# A nanobody against a four-helix bundle protein

Target, a four-helix bundle protein from Bacteria candidate phyla: MESYKKLTTYILATIIFDLTIVFCRRWIDPKSRTTDQMIQAARSGKQNIAEGASVQSLESYIKLLGVTEGSQRELAADFEDFLRQRKLPIWEKDNPGVRRFRKFRAIWLKPNQPNTPNLPNSPVEAANMLLTFCQMETFLLKRQIEALKDKFVREGGFRENLFKKRLDYRHKTGTIQKAL

Starting nanobody, numbered sequentially rather than by an antibody scheme: QVQLQESGGGLVAAGGSLRLSCAASGNTLNLIEMGWYRQAPGKERELVASIYLSDITNYADSVKGRFTISRDNAKNTVYLAMASLKPEDTAVYYCAAKVLGNVSVEDVFAPGKIYWGQGTQVTVSS

Computed backbone of the complex, before any changes:
Amino acid sequence: MESYKKLTTYILATIIFDLTIVFCRRWIDPKSRTTDQMIQAARSGKQNIAEGASVQSLESYIKLLGVTEGSQRELAADFEDFLRQRKLPIWEKDNPGVRRFRKFRAIWLKPNQPNTPNLPNSPVEAANMLLTFCQMETFLLKRQIEALKDKFVREGGFRENLFKKRLDYRHKTGTIQKAL
Amino acid sequence: QVQLQESGGGLVAAGGSLRLSCAASGNTLNLIEMGWYRQAPGKERELVASIYLSDITNYADSVKGRFTISRDNAKNTVYLAMASLKPEDTAVYYCAAKVLGNVSVEDVFAPGKIYWGQGTQVTVSS
């Protein structure tokens, strides 16, 4: 509810989730398993970032963000399949539309309120937008995971830090008292 | 294209409670956010609380901890539970729904459309 809602990866995952729901409502059979699978992948991506913020362990957080990255890659593949099955082009990174989508910055215009962009009115444009956002999300997640791994190497893990705190406590109270 | 039906307003003593509801109907395919705004006499309309498709909620600072926005399982109705009401909460409360536009690639960052209810009066007596 607090600090994780300010993370760019969380904000973008939230936008992807909301736009995926609208996408499915517009262009996919509401009763198909494809709709359920896409919405579940998008929700899982957002939910695991939120859940990761509640764990106290860097190891657990890194693991949950890895699951989020996997869910976003699965969702990206679903948008690619949508395009291929309809014989619509997957736009390259230098496509003017992709360049426009990549200018999006997933930051709140107001605290705790996402700035959800509009979804294009054609299925080829909308699917390429969401594919582009999923690729941006996976890139940002990789960088977030790398930063957490570097922190883990520098500072130790949850178990190591609890052990250090237990040693500090014994130095201050337990072992010293017995020596008296 | 989106119609909003509000209910639940009225007169209540300070410290009391009310529950507002708002049902959305019509073309709700692009609806991404519902919420409540209020307008007191001589003041501008202000956001009270909102809820997104993702169930993210936002609250005005003045109502945090006292008001709760929620959505039913059918998704087209939102509720505002108002507790510990104060005289300064007196206002006309408007349901609002934000709807994504159907736009071209060039306009994806343009603002969406907001639909408004007719408003319901909430009066909190001293």

Every structure and binding outcome here was computed, and none was measured.

1. The first mutant, G112N, was predicted to stabilize binding. Gly112 in the binder's CDR3 had only grazed target Asn118. Asparagine packed against target Asn115 and hydrogen-bonded to Asn118 and the backbone of Thr116, suggesting that its amide suited this polar loop. The mutant became the parent, the best design so far and the basis for further changes.

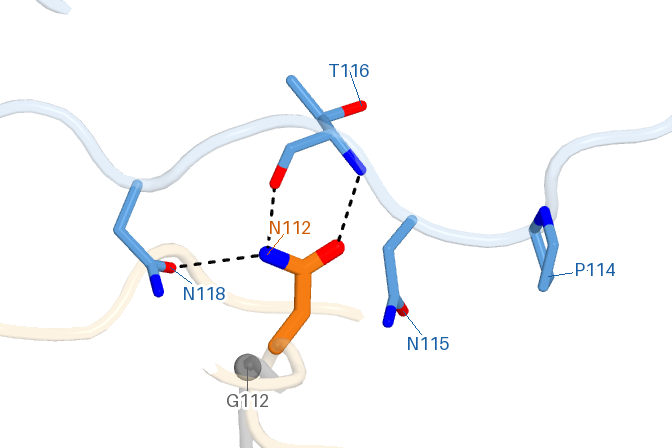
G112N beside target Asn115, Thr116 and Asn118, with the old side chain gray, the new one orange and target residues blue. Each close-up shows one of several predicted models, with close polar atoms joined by dashes; only those that persist from model to model count as bonds in the text.

2. The S104G mutant showed essentially unchanged binding in the model. Ser104 in CDR3 had brushed target Asn121, and glycine made similarly faint contact with target Glu125. The serine hydroxyl apparently contributed little, and the parent was kept.

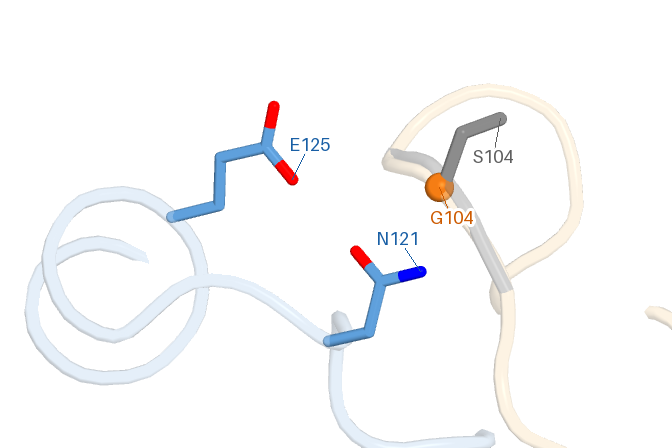
S104G with target Asn121 and Glu125.

3. The I56L+V108I changes were predicted to be neutral for binding. In CDR2, Leu56 still touched target Thr14 but exchanged Lys46 for Lys5. In CDR3, Ile108 retained valine's packing against target Phe101, Asn118, Pro120 and Met129, and its backbone hydrogen bond to Asn118, while also reaching Arg100. These conservative hydrophobic replacements seemed to preserve the fit without improving it, and neither was carried forward.

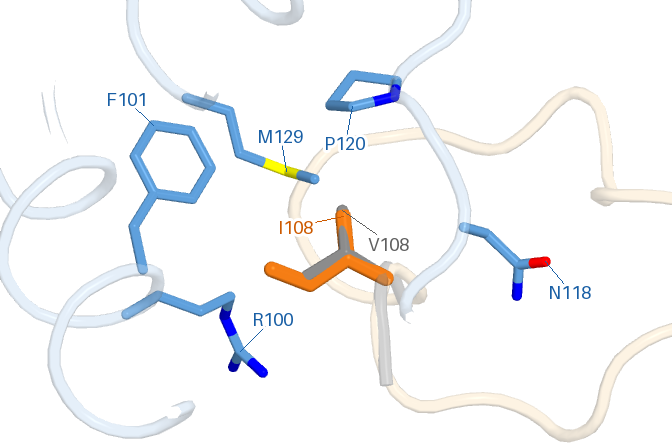
V108I among target Arg100, Phe101, Asn118, Pro120 and Met129.

4. Modelled engagement of the target intensified with N30D+I56V. In CDR1, Asp30 turned asparagine's hydrogen bond to target Arg26 into a salt bridge. The smaller Val56 stayed against target Thr14 and touched Tyr10 in place of Lys46. Charge pairing was a plausible source of the gain, although the two changes were not tested separately. Both entered the parent.

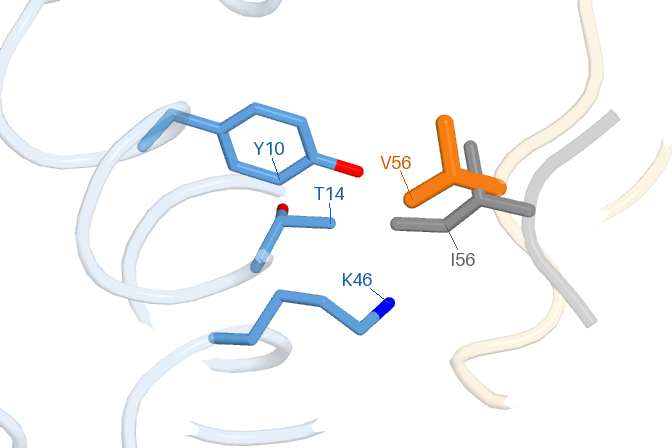
I56V with target Tyr10, Thr14 and Lys46.

5. Under K98R+N102T, predicted binding was largely unaffected. Lys98 in CDR3 had donated a hydrogen bond to the backbone of target Pro114, whereas arginine only skimmed Pro114 and Asn115. Binder Thr102 rested against target Asn121 as asparagine had done. The lost hydrogen bond carried no evident net cost, and the parent stood.

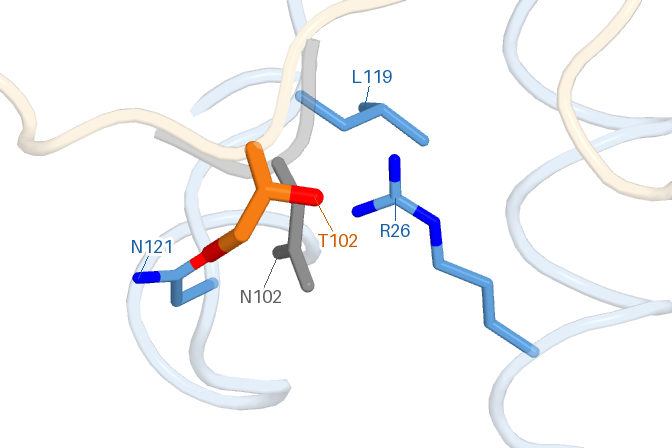
N102T with target Arg26, Leu119 and Asn121.

6. The L29R+K98R mutant was computed to stabilize binding. Leu29 in CDR1 had scarcely reached target Val22 and Arg25. Arginine packed along target Arg25 and Arg26, despite bringing like charge close to the latter. Binder Arg98 this time preserved the hydrogen bond to the backbone of target Pro114, and binder Asn102 gained one to target Arg26. Added contact may have outweighed repulsion, perhaps eased by neighboring binder Asp30, but neither change was isolated. Both were carried forward.

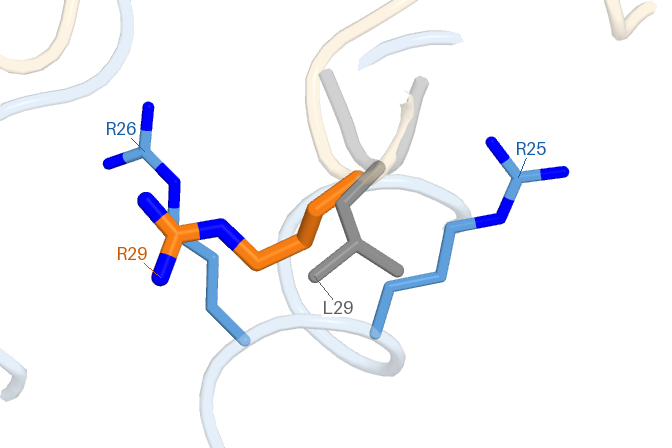
L29R beside target Arg25 and Arg26.

7. The D30E+L53F mutant showed far poorer predicted binding. Binder Glu30 kept the salt bridge to target Arg26 but lost contact with Val22. In CDR2, Leu53 had packed against target Ile21 and Arg25, whereas phenylalanine retained only Arg25. The backbone of binder Ser54 also lost its hydrogen bond to target Asp18. The rigid ring may have displaced CDR2 from the helix, though the longer acid could have contributed. The mutant was discarded.

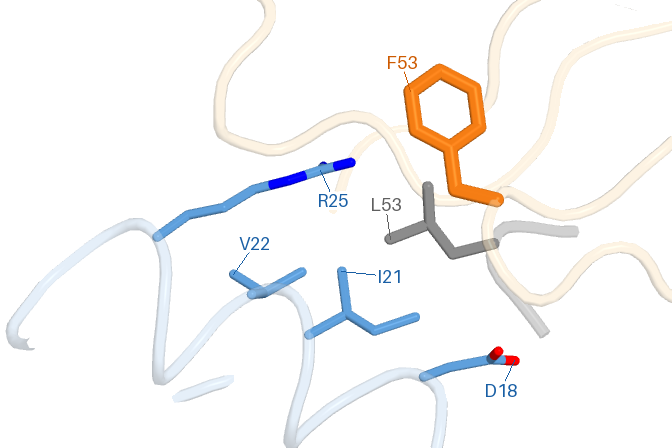
L53F with target Asp18, Ile21, Val22 and Arg25.

8. The S54M+F109W changes hurt binding in the model. Ser54 in CDR2 had lain against target Phe17 and Lys46, hydrogen-bonding to Asp18 through both backbone and hydroxyl. Methionine exchanged all of this for contact with target Ile21. In CDR3, Trp109 kept target Phe104, gave up Arg100 and reached Pro117 and Phe133. New contacts, including a hydrogen bond from binder Tyr52 to target Asp18, apparently did not make up for those lost. The parent was retained.

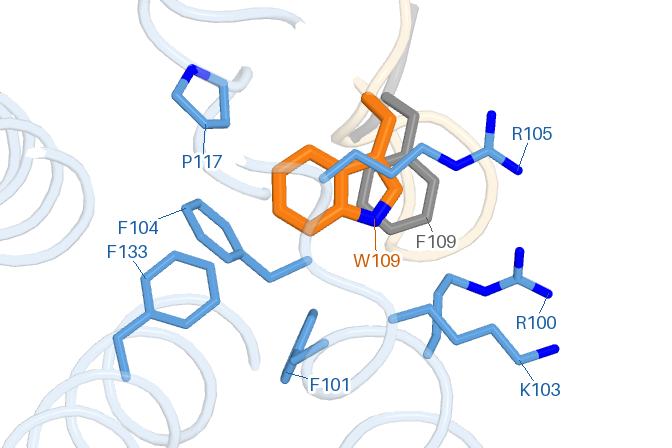
F109W with target Arg100, Phe104, Pro117 and Phe133.

9. Predicted engagement of the target waned with L53Y+D107E. Like phenylalanine before it, binder Tyr53 kept target Arg25 but lost Ile21, and the backbone hydrogen bond from binder Ser54 to target Asp18 again disappeared. Position 107 in CDR3 made only marginal contact with target Asn118, whichever acid it held. The repeated pattern suggested that an aromatic ring fitted poorly at position 53. Neither change was kept.

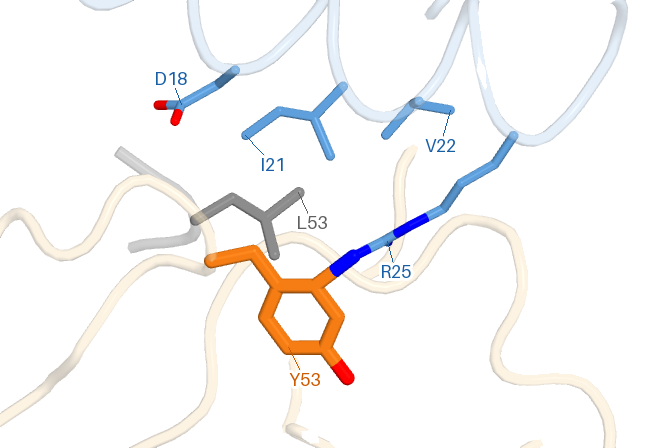
L53Y with target Asp18, Ile21, Val22 and Arg25.

10. Under D30M+F109L, computed binding was worse. Binder Met30 packed against target Val22, Arg26 and Leu119 but could not form a salt bridge, and neighboring Arg29 lost its packing on target Arg25 and Arg26. Binder Leu109 still met target Phe104 but no longer Arg100. Either the missing charge or the missing aromatic face could have been responsible, and the parent remained in place.

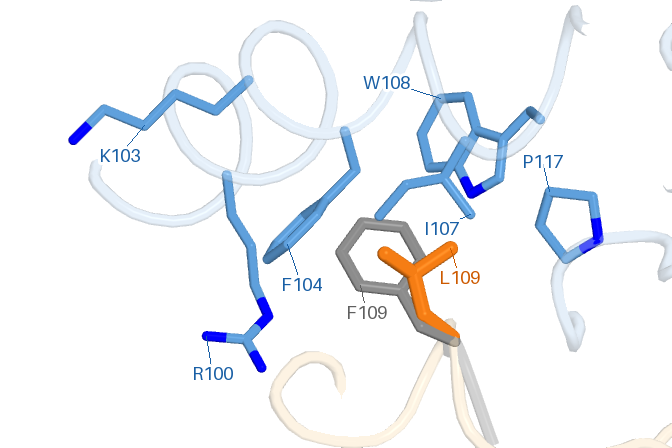
F109L with target Arg100, Phe104, Trp108 and Pro117.

11. The Y52K+G101L mutant was predicted to stabilize binding. In CDR2, Lys52 packed against target Asp18 as tyrosine had, now offering a complementary charge, although no salt bridge was seen. In CDR3, Leu101 kept glycine's backbone hydrogen bond to target Asn118 and added packing there, while losing the bond to Arg26. Binder Arg98 and Val108 gained hydrogen bonds to target Asn115 and Asn118, respectively. A closer fit to this loop may have helped, but the credit could not be divided. The mutant became the parent.

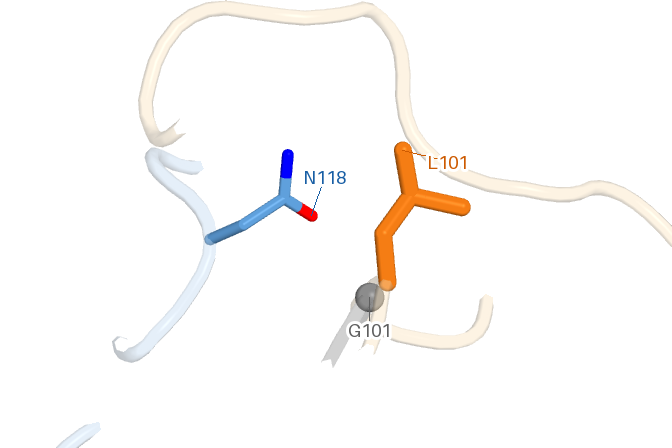
G101L beside target Asn118.

12. The S54L+N112S mutant showed much poorer binding in the model. Binder Leu54 packed against target Phe17, Arg43 and Lys46 but lost serine's hydrogen bonds to Asp18 and Lys46. Binder Ser112 barely reached target Asn115 and Asn118, giving up asparagine's hydrogen bonds to the loop. Polar anchors in both CDR2 and CDR3 were thus removed together, which probably explained the size of the decline. The mutant was set aside.

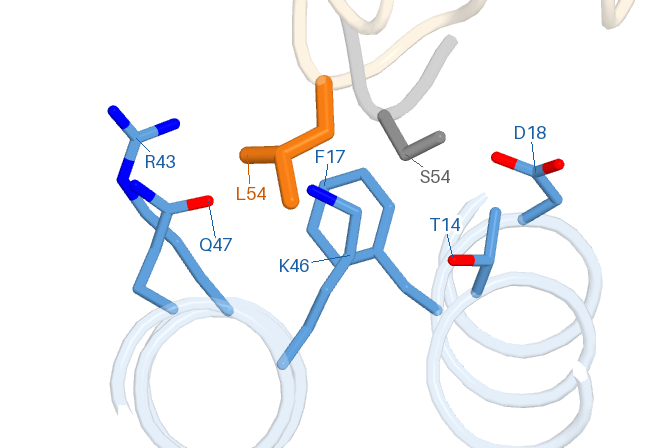
S54L with target Phe17, Asp18, Arg43 and Lys46.

13. The N102P+V103T changes in CDR3 were neutral for predicted binding. Pro102, like asparagine, lay at the edge of contact with target Asn121. Thr103, similar in shape to valine, preserved both the packing against target Asn118 and the backbone hydrogen bond with Asn121. That bond needed no particular side chain, which may explain the tolerance. The parent was unchanged.

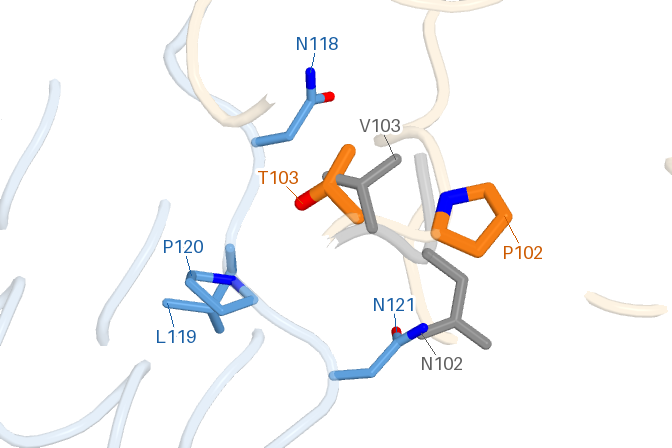
N102P+V103T along target Asn118, Leu119, Pro120 and Asn121.

14. Modelled engagement of the target waned with R29K+S54T. Binder Lys29 lost arginine's packing against target Arg25 and Arg26 and its backbone hydrogen bond to Arg25, so positive charge alone did not reproduce those contacts. Binder Thr54 still hydrogen-bonded to target Asp18, but serine's backbone bonds to Asp18 and Lys46 were gone, perhaps because the added methyl crowded the site. Either change could have caused the decline, and neither was adopted.

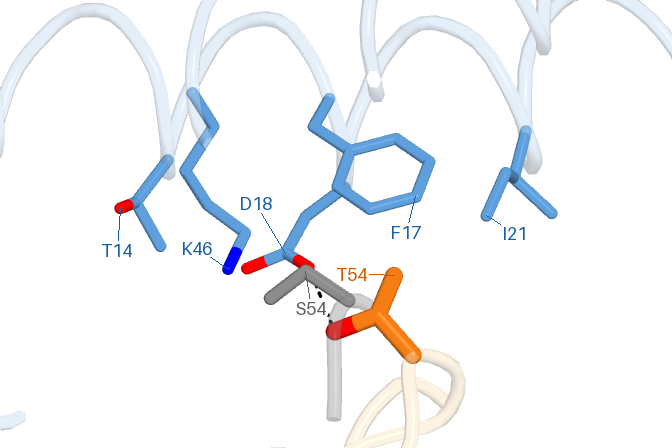
S54T with target Phe17, Asp18 and Lys46.

15. Under D107E alone, predicted binding was essentially unaffected, and the parent was kept. Both acids at this CDR3 position only grazed target Asn118. Although obtained on a later parent, this result pointed to L53Y as the likelier cause of the decline in mutant 9.

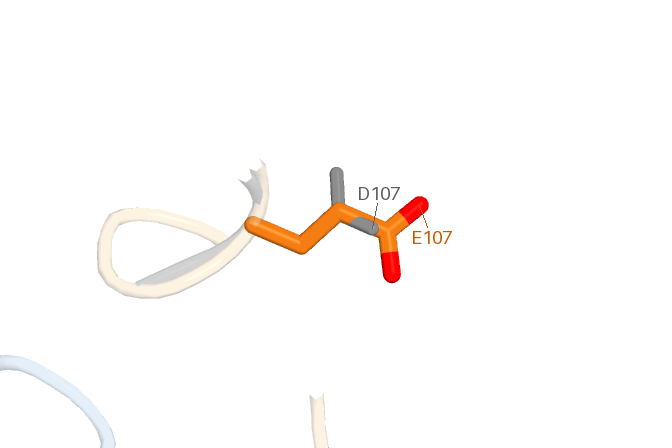
D107E, with no target residue close enough to be drawn.

The best design overall was mutant 11, which carried L29R+N30D+Y52K+I56V+K98R+G101L+G112N. Its predicted binding was far better than that of the starting nanobody, and its interface was modelled with confidence.

Final sequence: QVQLQESGGGLVAAGGSLRLSCAASGNTRDLIEMGWYRQAPGKERELVASIKLSDVTNYADSVKGRFTISRDNAKNTVYLAMASLKPEDTAVYYCAARVLLNVSVEDVFAPNKIYWGQGTQVTVSS

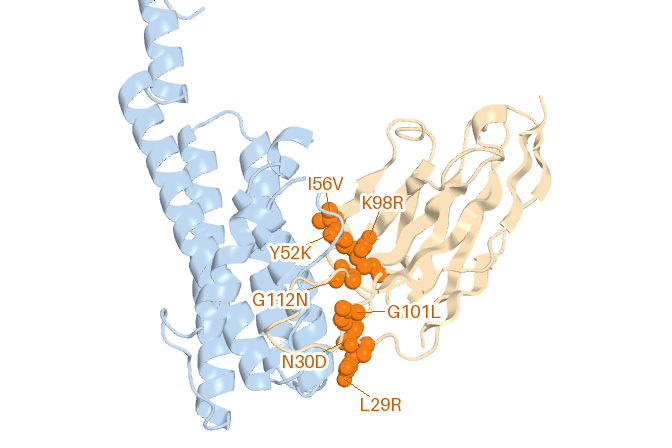
The final complex, with the target pale blue, the binder pale orange and side chains differing from the start shown as orange spheres.

The predictions favored a binder that gripped both the target's helical face and its loop from Pro114 to Asn121. At the loop, they favored a hydrogen-bonding amide at binder position 112, the only gain traced to a single change. Binder residues 101, 103, 108 and 110 added backbone hydrogen bonds to target Asn118 or Asn121. Hydrophobic Val108 covered target Pro120 and Met129, while Phe109 lay against target Arg100 and Phe104.

On the helical face, the predictions favored a small hydroxyl-bearing serine at binder position 54 for target Asp18, an aliphatic leucine at 53 for target Ile21, aspartate at 30 for target Arg26, and arginine at 29 along target Arg25 and Arg26. Lys52, Val56, Arg98 and Leu101 in the binder arrived in favorable pairs, with their individual worth unresolved.

The changes to avoid, all inferred from paired changes, were aromatic rings at binder position 53, anything larger than serine at 54, loss of the acid at 30 or the amide at 112, and replacement of Phe109. Binder positions 102, 104 and 107 tolerated the substitutions tried but offered no predicted gain.